# A Nanobody at the First Helix of an NTF2 Family Protein

Some protein surfaces offer a binder one clear chemical theme, but this one offers several at once. Greasy side chains line one face of a helix, positively charged arginines interrupt them, and a neighboring strand adds an acidic residue and exposed backbone. A binder has to bury the greasy parts without leaving the charges unanswered.

The target is a nuclear transport factor 2 family protein from Cohaesibacter, and the sequence shown may be only one domain of it. The binder is a nanobody. Residues are numbered sequentially along each chain as shown, not by an antibody scheme.

Target sequence: MTNTVPIAVLRYFAARSPQAVVNCFSDDGTAMDEGNMYHGKAEILQWREAASKIQFEEEILSSRQDGSQTIVSCRLTGDFKGSPVNLDFCFELDGDQVSRLEIA

Starting binder sequence: QVQLVETGGGLVQAGGSLRLSCAASGNIDNIQTMGWFRQAPGKQRELVAAILNYGGIIYADSVKGRFTISRDNTKGSVYLQMNSLKPEDTAVYYCAADQRLSPGKYEEYWGRGTQVTVSS

Here is the predicted structure of the unmutated complex.
Amino acid sequence: MTNTVPIAVLRYFAARSPQAVVNCFSDDGTAMDEGNMYHGKAEILQWREAASKIQFEEEILSSRQDGSQTIVSCRLTGDFKGSPVNLDFCFELDGDQVSRLEIA
Amino acid sequence: QVQLVETGGGLVQAGGSLRLSCAASGNIDNIQTMGWFRQAPGKQRELVAAILNYGGIIYADSVKGRFTISRDNTKGSVYLQMNSLKPEDTAVYYCAADQRLSPGKYEEYWGRGTQVTVSS
Repeated sequence: MTNTVPIAVLRYFAARSPQAVVNCFSDDGTAMDEGNMYHGKAEILQWREAASKIQFEEEILSSRQDGSQTIVSCRLTGDFKGSPVNLDFCFELDGDQVSRLEIA
Repeated sequence: QVQLVETGGGLVQAGGSLRLSCAASGNIDNIQTMGWFRQAPGKQRELVAAILNYGGIIYADSVKGRFTISRDNTKGSVYLQMNSLKPEDTAVYYCAADQRLSPGKYEEYWGRGTQVTVSS
């Protein structure tokens, strides 16, 4: 029986720097954003450093479990094409760390 | 070390309300997240609501609009106001806290839980 809402998901949203986000992932963890996949901590760091150059706000709307995934719905508003937008952050975990994040 | 103590559980009729309280004590520096989880018999433990150090709030879909989480920053306390309770809300409710010890190093704390029973 898997843990359905681990604190690791909350750590992701509490993270306030690119390195803090990276620290939430397992060593071979992946993130997918805007159709691009980032594999491992070095690529995830590059992804978050690039994202940090865009001013945006992230409003957490709600969360749910769907099988082994924890899904957090967010509204993003900021200096990007398509703002505002609602996105789902879909987390899969390995122990206390994020093994896969897909944002769509 | 952080200790979490829940109070406020009990038996309530469907449609009723309860307010849960969680008091944190000990070394409460750098607690970045506090929240409530629940576990019903035969089910996985699930997030109910959490409040983050910068004030962001997460609710499970199943409780949004009925439950309200709040925090008293002066007392290190977190609360869950539960309105319009349903029999499916019956569960043990756990307070949880996540403390950042250093970059990349965290410690989870859990209370013993408090029973909420909603009768039809």

The verdicts on binding come from how well interfaces scored in predicted structures, so poses and outcomes alike are computed, not measured.

In the starting model, the binder's CDR1 and CDR2 lie over target residues L10, F13 and A14 of the helix and reach strand residues I60 to S63. Its CDR3 faces I7 and R11, while framework residues such as L47 meet the target's N-terminal segment. Each mutant below is compared with the reference, the best design up to that point.

## The CDR3 tip and the strand-facing edge of CDR2

The first mutant, P103N/Y106L, changed two CDR3 residues. In the reference, binder Y106 packed against target R11, and P103 only grazed target N23. The pair was strongly disfavored by the calculation, and neither new side chain had a reliable position in the model. Leucine is greasy but has no aromatic ring to lay against an arginine, which may have contributed; the pairing hides each substitution's share.

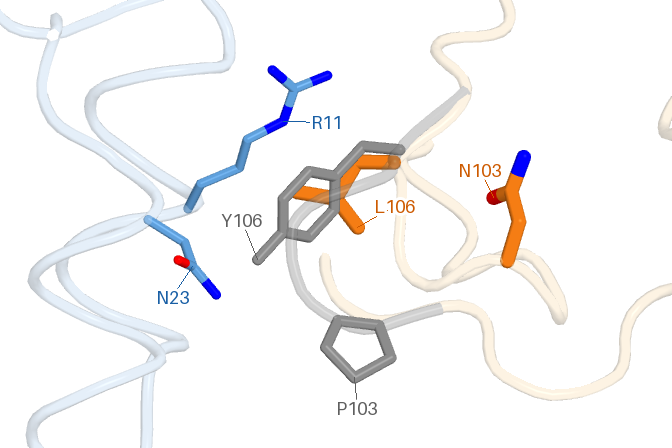
Close-up of P103N/Y106L laid onto the earlier design's pose, with the old side chains gray, the new ones orange, and target residues R11 and N23 blue. Each close-up shows one of several predicted models, with close polar atoms joined by dashes; the text counts only contacts that most of the models share.

I58R was a single substitution in CDR2. Binder I58 sat against target L10 and I60, a greasy pocket between helix and strand. This mutant ranked far worse than the reference, and the model gave no dependable placement for R58. The likely reason is that a charged side chain is costly to bury among greasy neighbors.

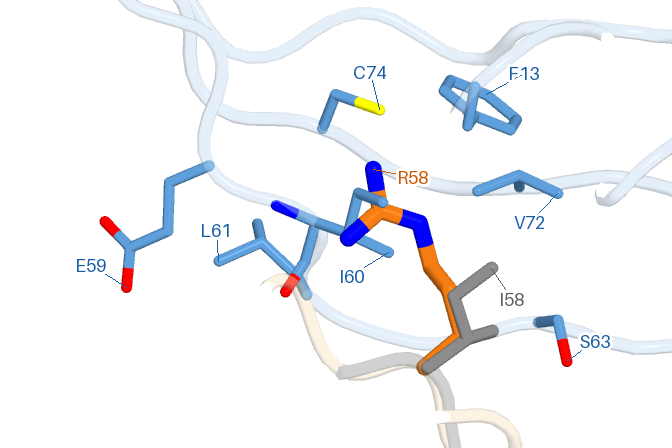
Close-up of I58R laid onto the earlier design's pose, near target residues L61, I60, F13 and V72.

Y106F returned to CDR3, removing only the hydroxyl of the tyrosine that packed on target R11. This mutant was a better predicted binder than the reference and replaced it. F106 kept the packing on R11, even though binder Q32 lost its packing on A14 and D61 lost a backbone hydrogen bond to S63. The tyrosine's hydroxyl had no recorded partner on the target, so a less polar ring probably suits this spot.

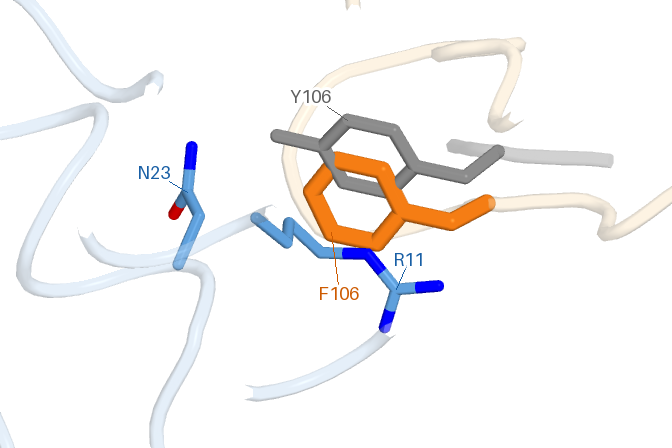
Close-up of Y106F, with target residues R11 and N23.

## The CDR2 tip and the acidic residue of CDR3

Y54N/F106Y combined a new CDR2 substitution with a return to tyrosine at 106. Binder Y54 packed on target A14 and R16, and its side chain hydrogen-bonded to the backbone of F13; F106 packed on R11. The double mutant was predicted to weaken binding severely. Neither residue was confidently placed, so the contacts cannot show which change did the harm.

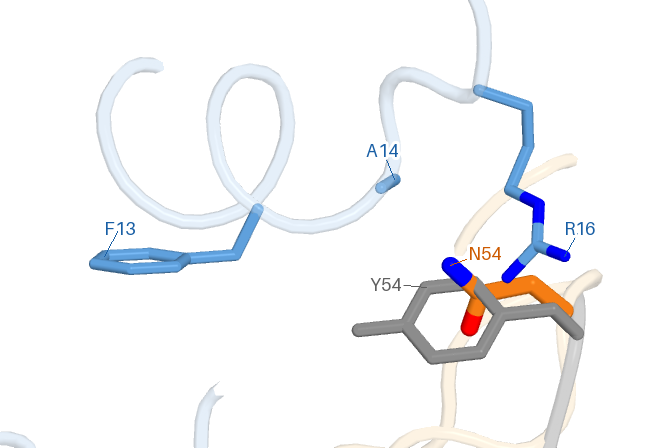
Close-up of Y54N, with target residues F13, A14 and R16.

Y54A/D98V kept the focus on position 54 and added a CDR3 change. Binder D98 packed on target I7 and R11 and formed a salt bridge with R11. The calculation placed this mutant far below the reference, with no trustworthy pose for either substitution. Alanine and valine cannot replace the side-chain hydrogen bond or the salt bridge, a plausible cause of the predicted loss.

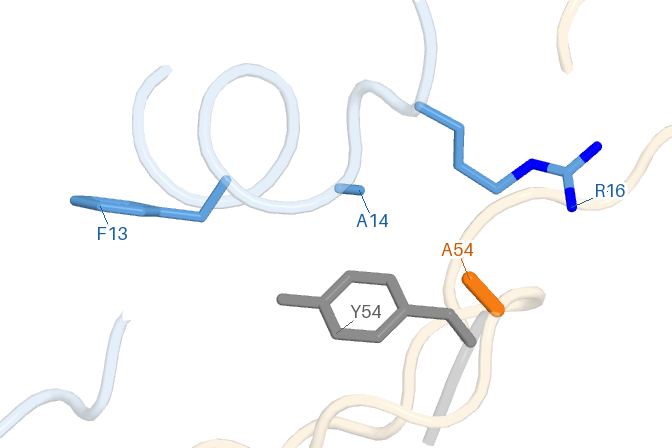
Close-up of Y54A, with target residues F13, A14 and R16.

D98N/G104D neutralized the acid at 98 and introduced another at 104, where glycine had made only slight contact with target N23. Binding was predicted to diminish greatly, and both new residues lacked a confident position. Asparagine is close to aspartate in size but carries no charge, so losing the attraction to R11 is a reasonable suspect, though G104D may share the blame.

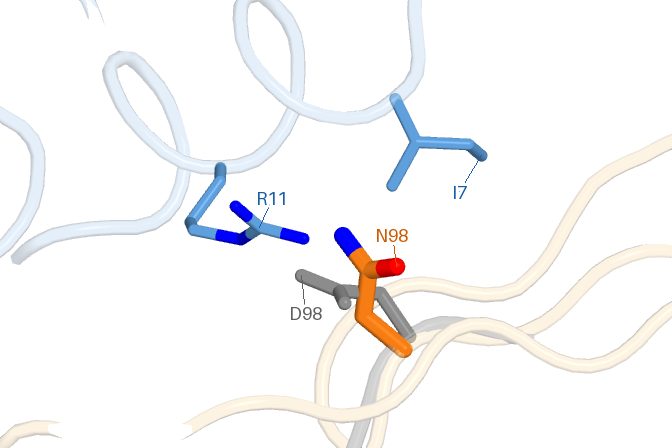
Close-up of D98N laid onto the earlier design's pose, with target residues I7 and R11.

I58Y/D98W put large aromatic side chains at two sites. In the reference, I58 now packed on target I60 alone, while D98 still paired with R11. This mutant, too, ranked far worse, and its model offered no firm placement for Y58 or W98. Tryptophan cannot supply the negative charge that faced R11, but the added bulk at 58 could also have mattered.

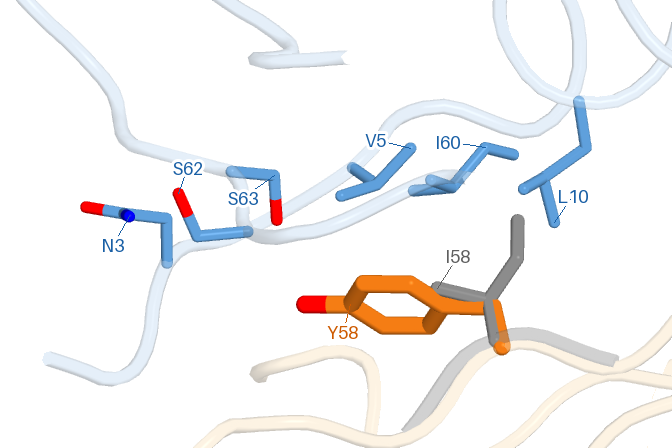
Close-up of I58Y laid onto the earlier design's pose, with target residues I60, L10, V5 and S63 among those drawn.

N53Y/Y54L altered adjacent CDR2 residues. N53 had only a slight contact with target A14, whereas Y54 held the backbone of F13 and packed on A14 and R16. The calculation strongly disfavored the pair, with neither residue settled in the model. Leucine's side chain cannot form the hydrogen bond that tyrosine made, which may be part of the reason.

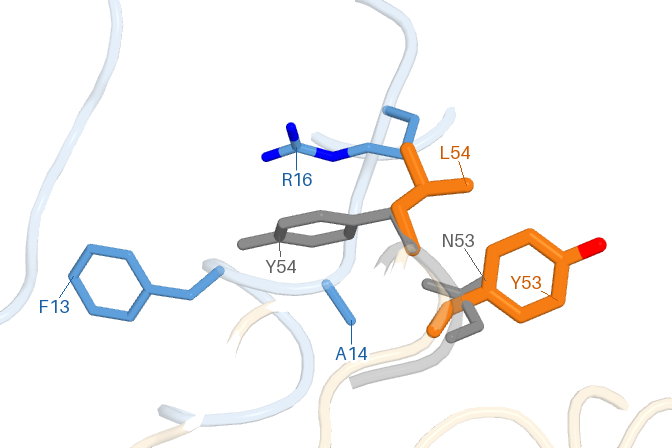
Close-up of N53Y/Y54L laid onto the earlier design's pose, with target residues F13, A14 and R16.

N30G/Y54N tested asparagine at 54 again, this time beside a CDR1 substitution. N30 had no steady contact with the target. The mutant was a much poorer predicted binder, although its pose could be read. N54 kept the hydrogen bond to the F13 backbone and the packing on R16 but lost A14, while binder L47 gained packing on L10. Less buried surface at 54 may explain some of the loss, but the contacts do not account for its size.

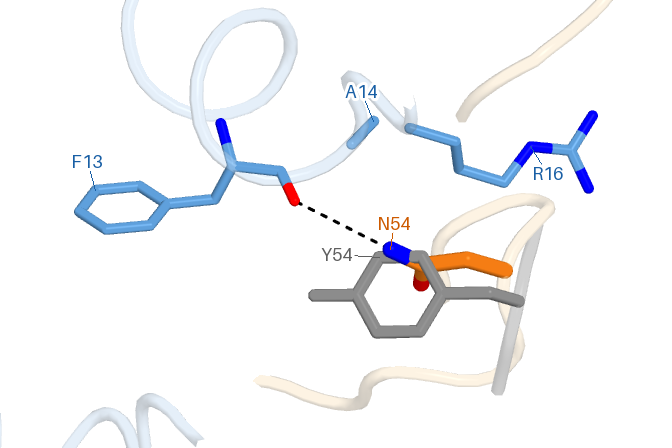
Close-up of Y54N, with target residues F13, A14 and R16.

## CDR3 again, with CDR1 alongside

P103V/F106P changed the same two CDR3 positions as the first mutant. P103 still only brushed target N23, and F106 packed on R11. The prediction was of far weaker binding, without a dependable pose for V103 or P106. Proline has no aromatic ring to offer R11, a likely contributor, though the effect of P103V cannot be separated.

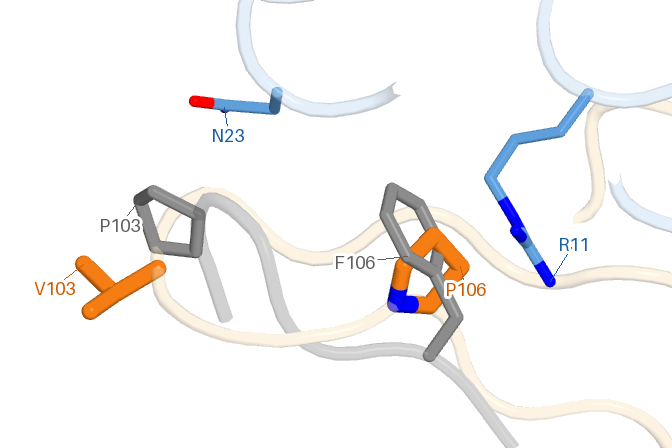
Close-up of P103V/F106P, with target residues R11 and N23.

Q32N/F106Y shortened a CDR1 side chain that lightly touched target R11 and A14, and restored tyrosine at 106. It ranked worse than the reference, a plain drop but not a collapse. N32 kept the same light contacts and Y106 still packed on R11; L47 gained L10, and I58 gained V72. The result fits the earlier preference for phenylalanine over tyrosine, but Q32N may also have contributed.

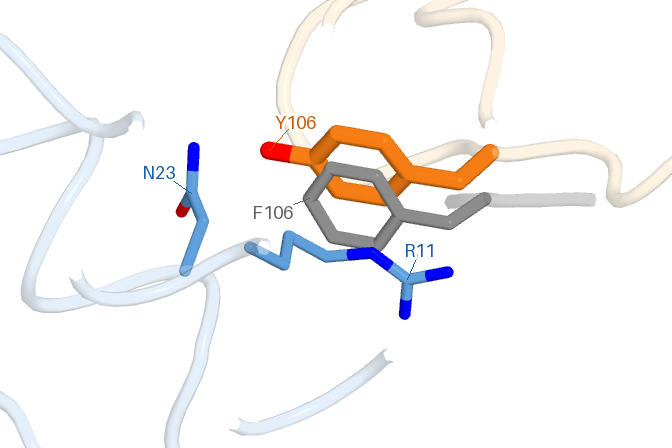
Close-up of F106Y, with target residues R11 and N23.

## The greasy floor of CDR1 and the charged edge of CDR2

T33V/G56K paired a CDR1 substitution with a CDR2 one. Binder T33 packed on target L10, while G56 had no steady contact. The calculation favored this mutant, which became the new reference. V33 still packed on L10, and the K56 side chain hydrogen-bonded to the backbone of target E58; L47 also gained packing on L10. Valine's purely greasy surface suits leucine, and lysine's positive charge suits a site beside a glutamate, but the pair does not reveal which mattered more.

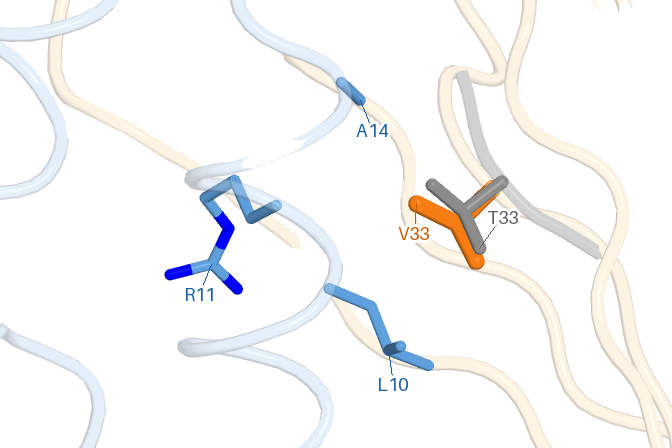
Close-up of T33V, with target residues L10, R11 and A14.

Q32L/D98Q put leucine at 32, where glutamine lightly touched R11 and A14, and took the charge from D98, which packed on I7 and paired with R11. Binding was predicted to be far weaker. L32 packed on R11, and Q98 kept I7 and formed a hydrogen bond to R11. K56 even gained a salt bridge with E58, though W110 lost its packing on I7. A neutral hydrogen bond may be a poor substitute for a salt bridge here, although Q32L was changed too.

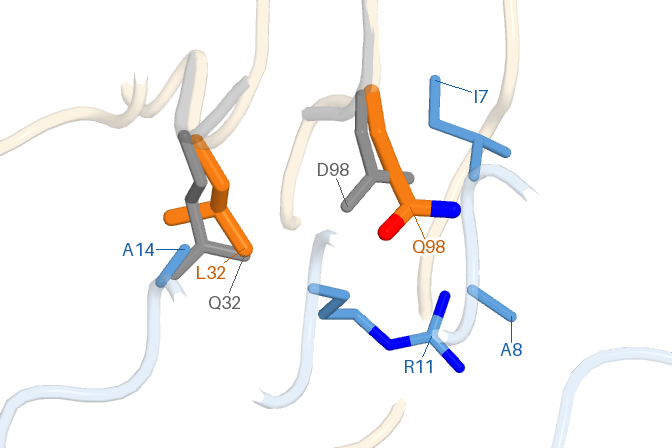
Close-up of Q32L/D98Q, with target residues I7, A8, R11 and A14.

K56Y/G104Y replaced the lysine that held the E58 backbone and the small CDR3 glycine near N23. The calculation ranked this mutant far worse, and neither tyrosine had a reliable position. Tyrosine lacks lysine's positive charge, which may matter near E58, but the bulk added at 104 is an equally open explanation.

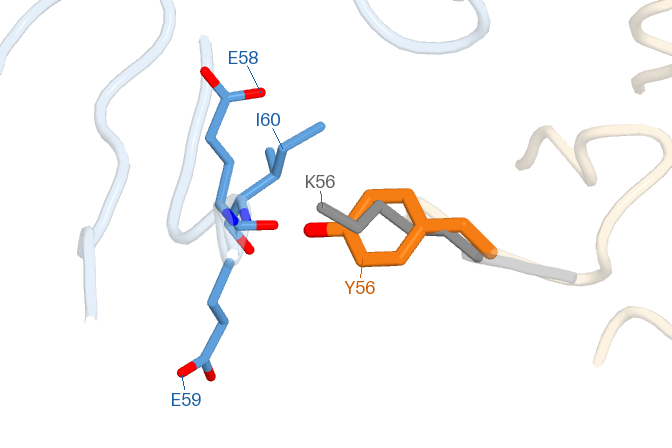
Close-up of K56Y laid onto the earlier design's pose, with target residues E58, E59 and I60.

K56R/F106D kept a positive charge at 56 and swapped the aromatic ring at 106 for an acid. The mutant was predicted to bind less well, by a plain margin. Yet R56 formed a salt bridge with E58 and reached F13, and D106 formed one with R11. New charge pairs evidently did not guarantee a better prediction; losing the ring that packed on R11 may have cost more, though K56R cannot be excluded.

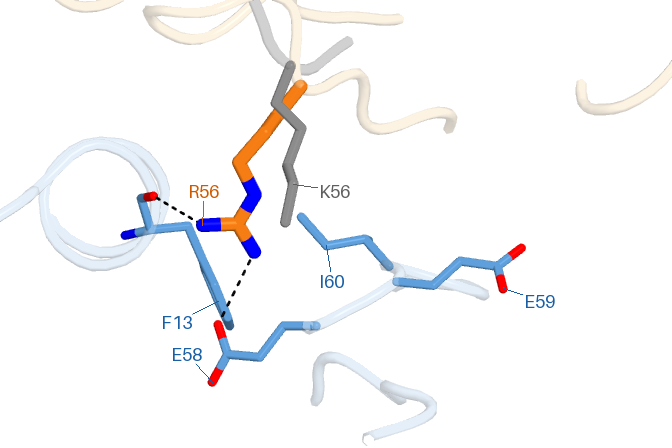
Close-up of K56R, with target residues F13, E58, E59 and I60.

## CDR1 and CDR2 together

Q32L/Y54N joined two substitutions that had each appeared before with other partners. Q32 made only light contact with R11 and A14, while Y54 bonded to the F13 backbone and packed on A14 and R16. This mutant was predicted to strengthen binding and became the reference. L32 touched the target as lightly as glutamine had. N54 hydrogen-bonded to the backbone of both F13 and A14 and kept its packing, while K56 formed a salt bridge with E58. Asparagine is compact and polar, which may suit exposed backbone in this setting, but the pair leaves the credit unassigned.

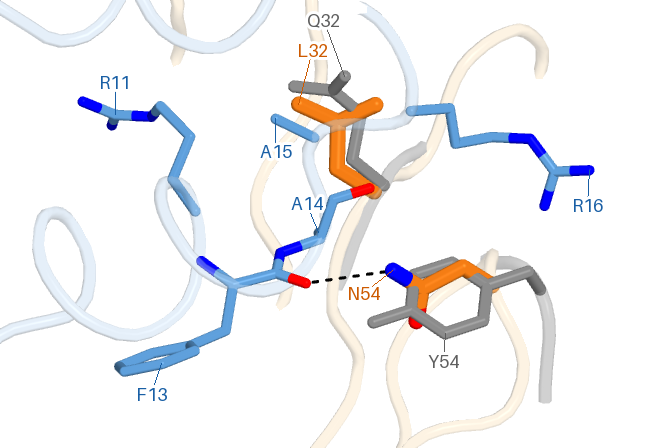
Close-up of Q32L/Y54N, with target residues R11, F13, A14, A15 and R16.

K56H/D98Y altered both charged anchors. K56 now bonded to the F13 backbone and paired with E58, and D98 paired with R11. The prediction was of a drastic loss, with no settled position for either new side chain. Histidine is often uncharged near neutral pH and tyrosine normally is, so weaker charge pairing is the likely reason.

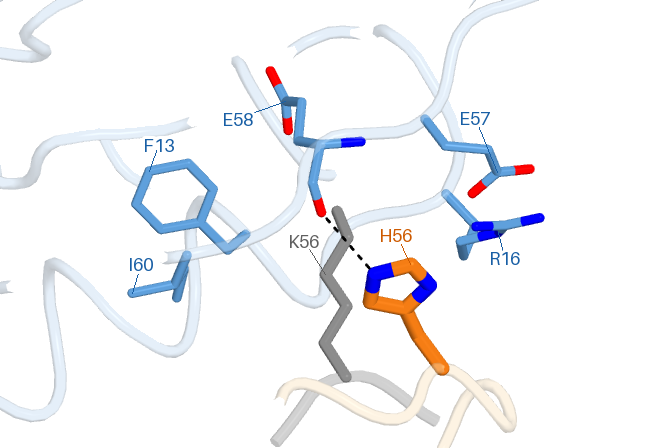
Close-up of K56H, with target residues F13, R16, E57, E58 and I60.

A50F/D98W enlarged a small CDR2 residue that grazed L10 and again removed the acid that met R11. It was a much poorer predicted binder than the reference, and the model did not place F50 or W98 with confidence. Loss of the negative charge fits the other changes at 98, but crowding by phenylalanine is also possible.

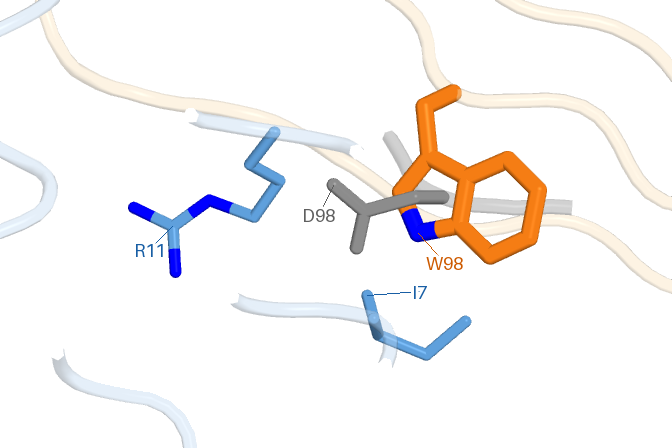
Close-up of D98W, with target residues I7 and R11.

The best design was therefore the Q32L/Y54N mutant, which also carried Y106F, T33V and G56K. It ranked far better than the starting binder.

Final binder sequence: QVQLVETGGGLVQAGGSLRLSCAASGNIDNILVMGWFRQAPGKQRELVAAILNNGKIIYADSVKGRFTISRDNTKGSVYLQMNSLKPEDTAVYYCAADQRLSPGKFEEYWGRGTQVTVSS

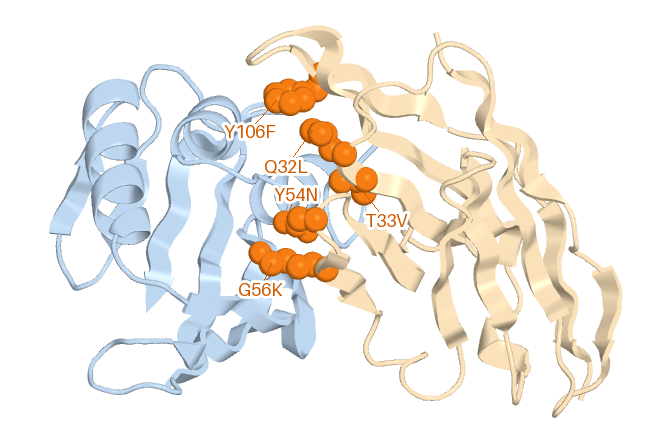
The whole final complex, with the target pale blue, the binder pale orange, and the side chains that differ from the start shown as orange spheres.

## What this target wants from a binder

The predictions favor a greasy core edged by matched charges. Binder positions 33, 47 and 58 meet L10 and call for greasy side chains. At 58, arginine alone was strongly disfavored; at 33, valine was carried forward, but only together with G56K.

Position 98 faces R11 and appears to need an acid. Every neutral replacement ranked far worse, though always with a second change. Position 106 also meets R11, yet favors an aromatic ring: phenylalanine beat tyrosine in a direct comparison, and leucine, proline and aspartate all appeared in poorer mutants.

Near E58, position 56 favors lysine. Arginine, tyrosine and histidine did worse, each with a partner change. Position 54 needs a side chain that can hydrogen-bond to the helix's exposed backbone, but asparagine's value depended on context: it failed in two earlier mutants and succeeded only with L32, V33 and K56 present.

The predictions advise against burying charge beside L10 and I60, neutralizing the acid opposite R11, or judging a substitution by its new contacts alone. Bulk at positions 50 and 104 also looks risky, though neither was tested by itself.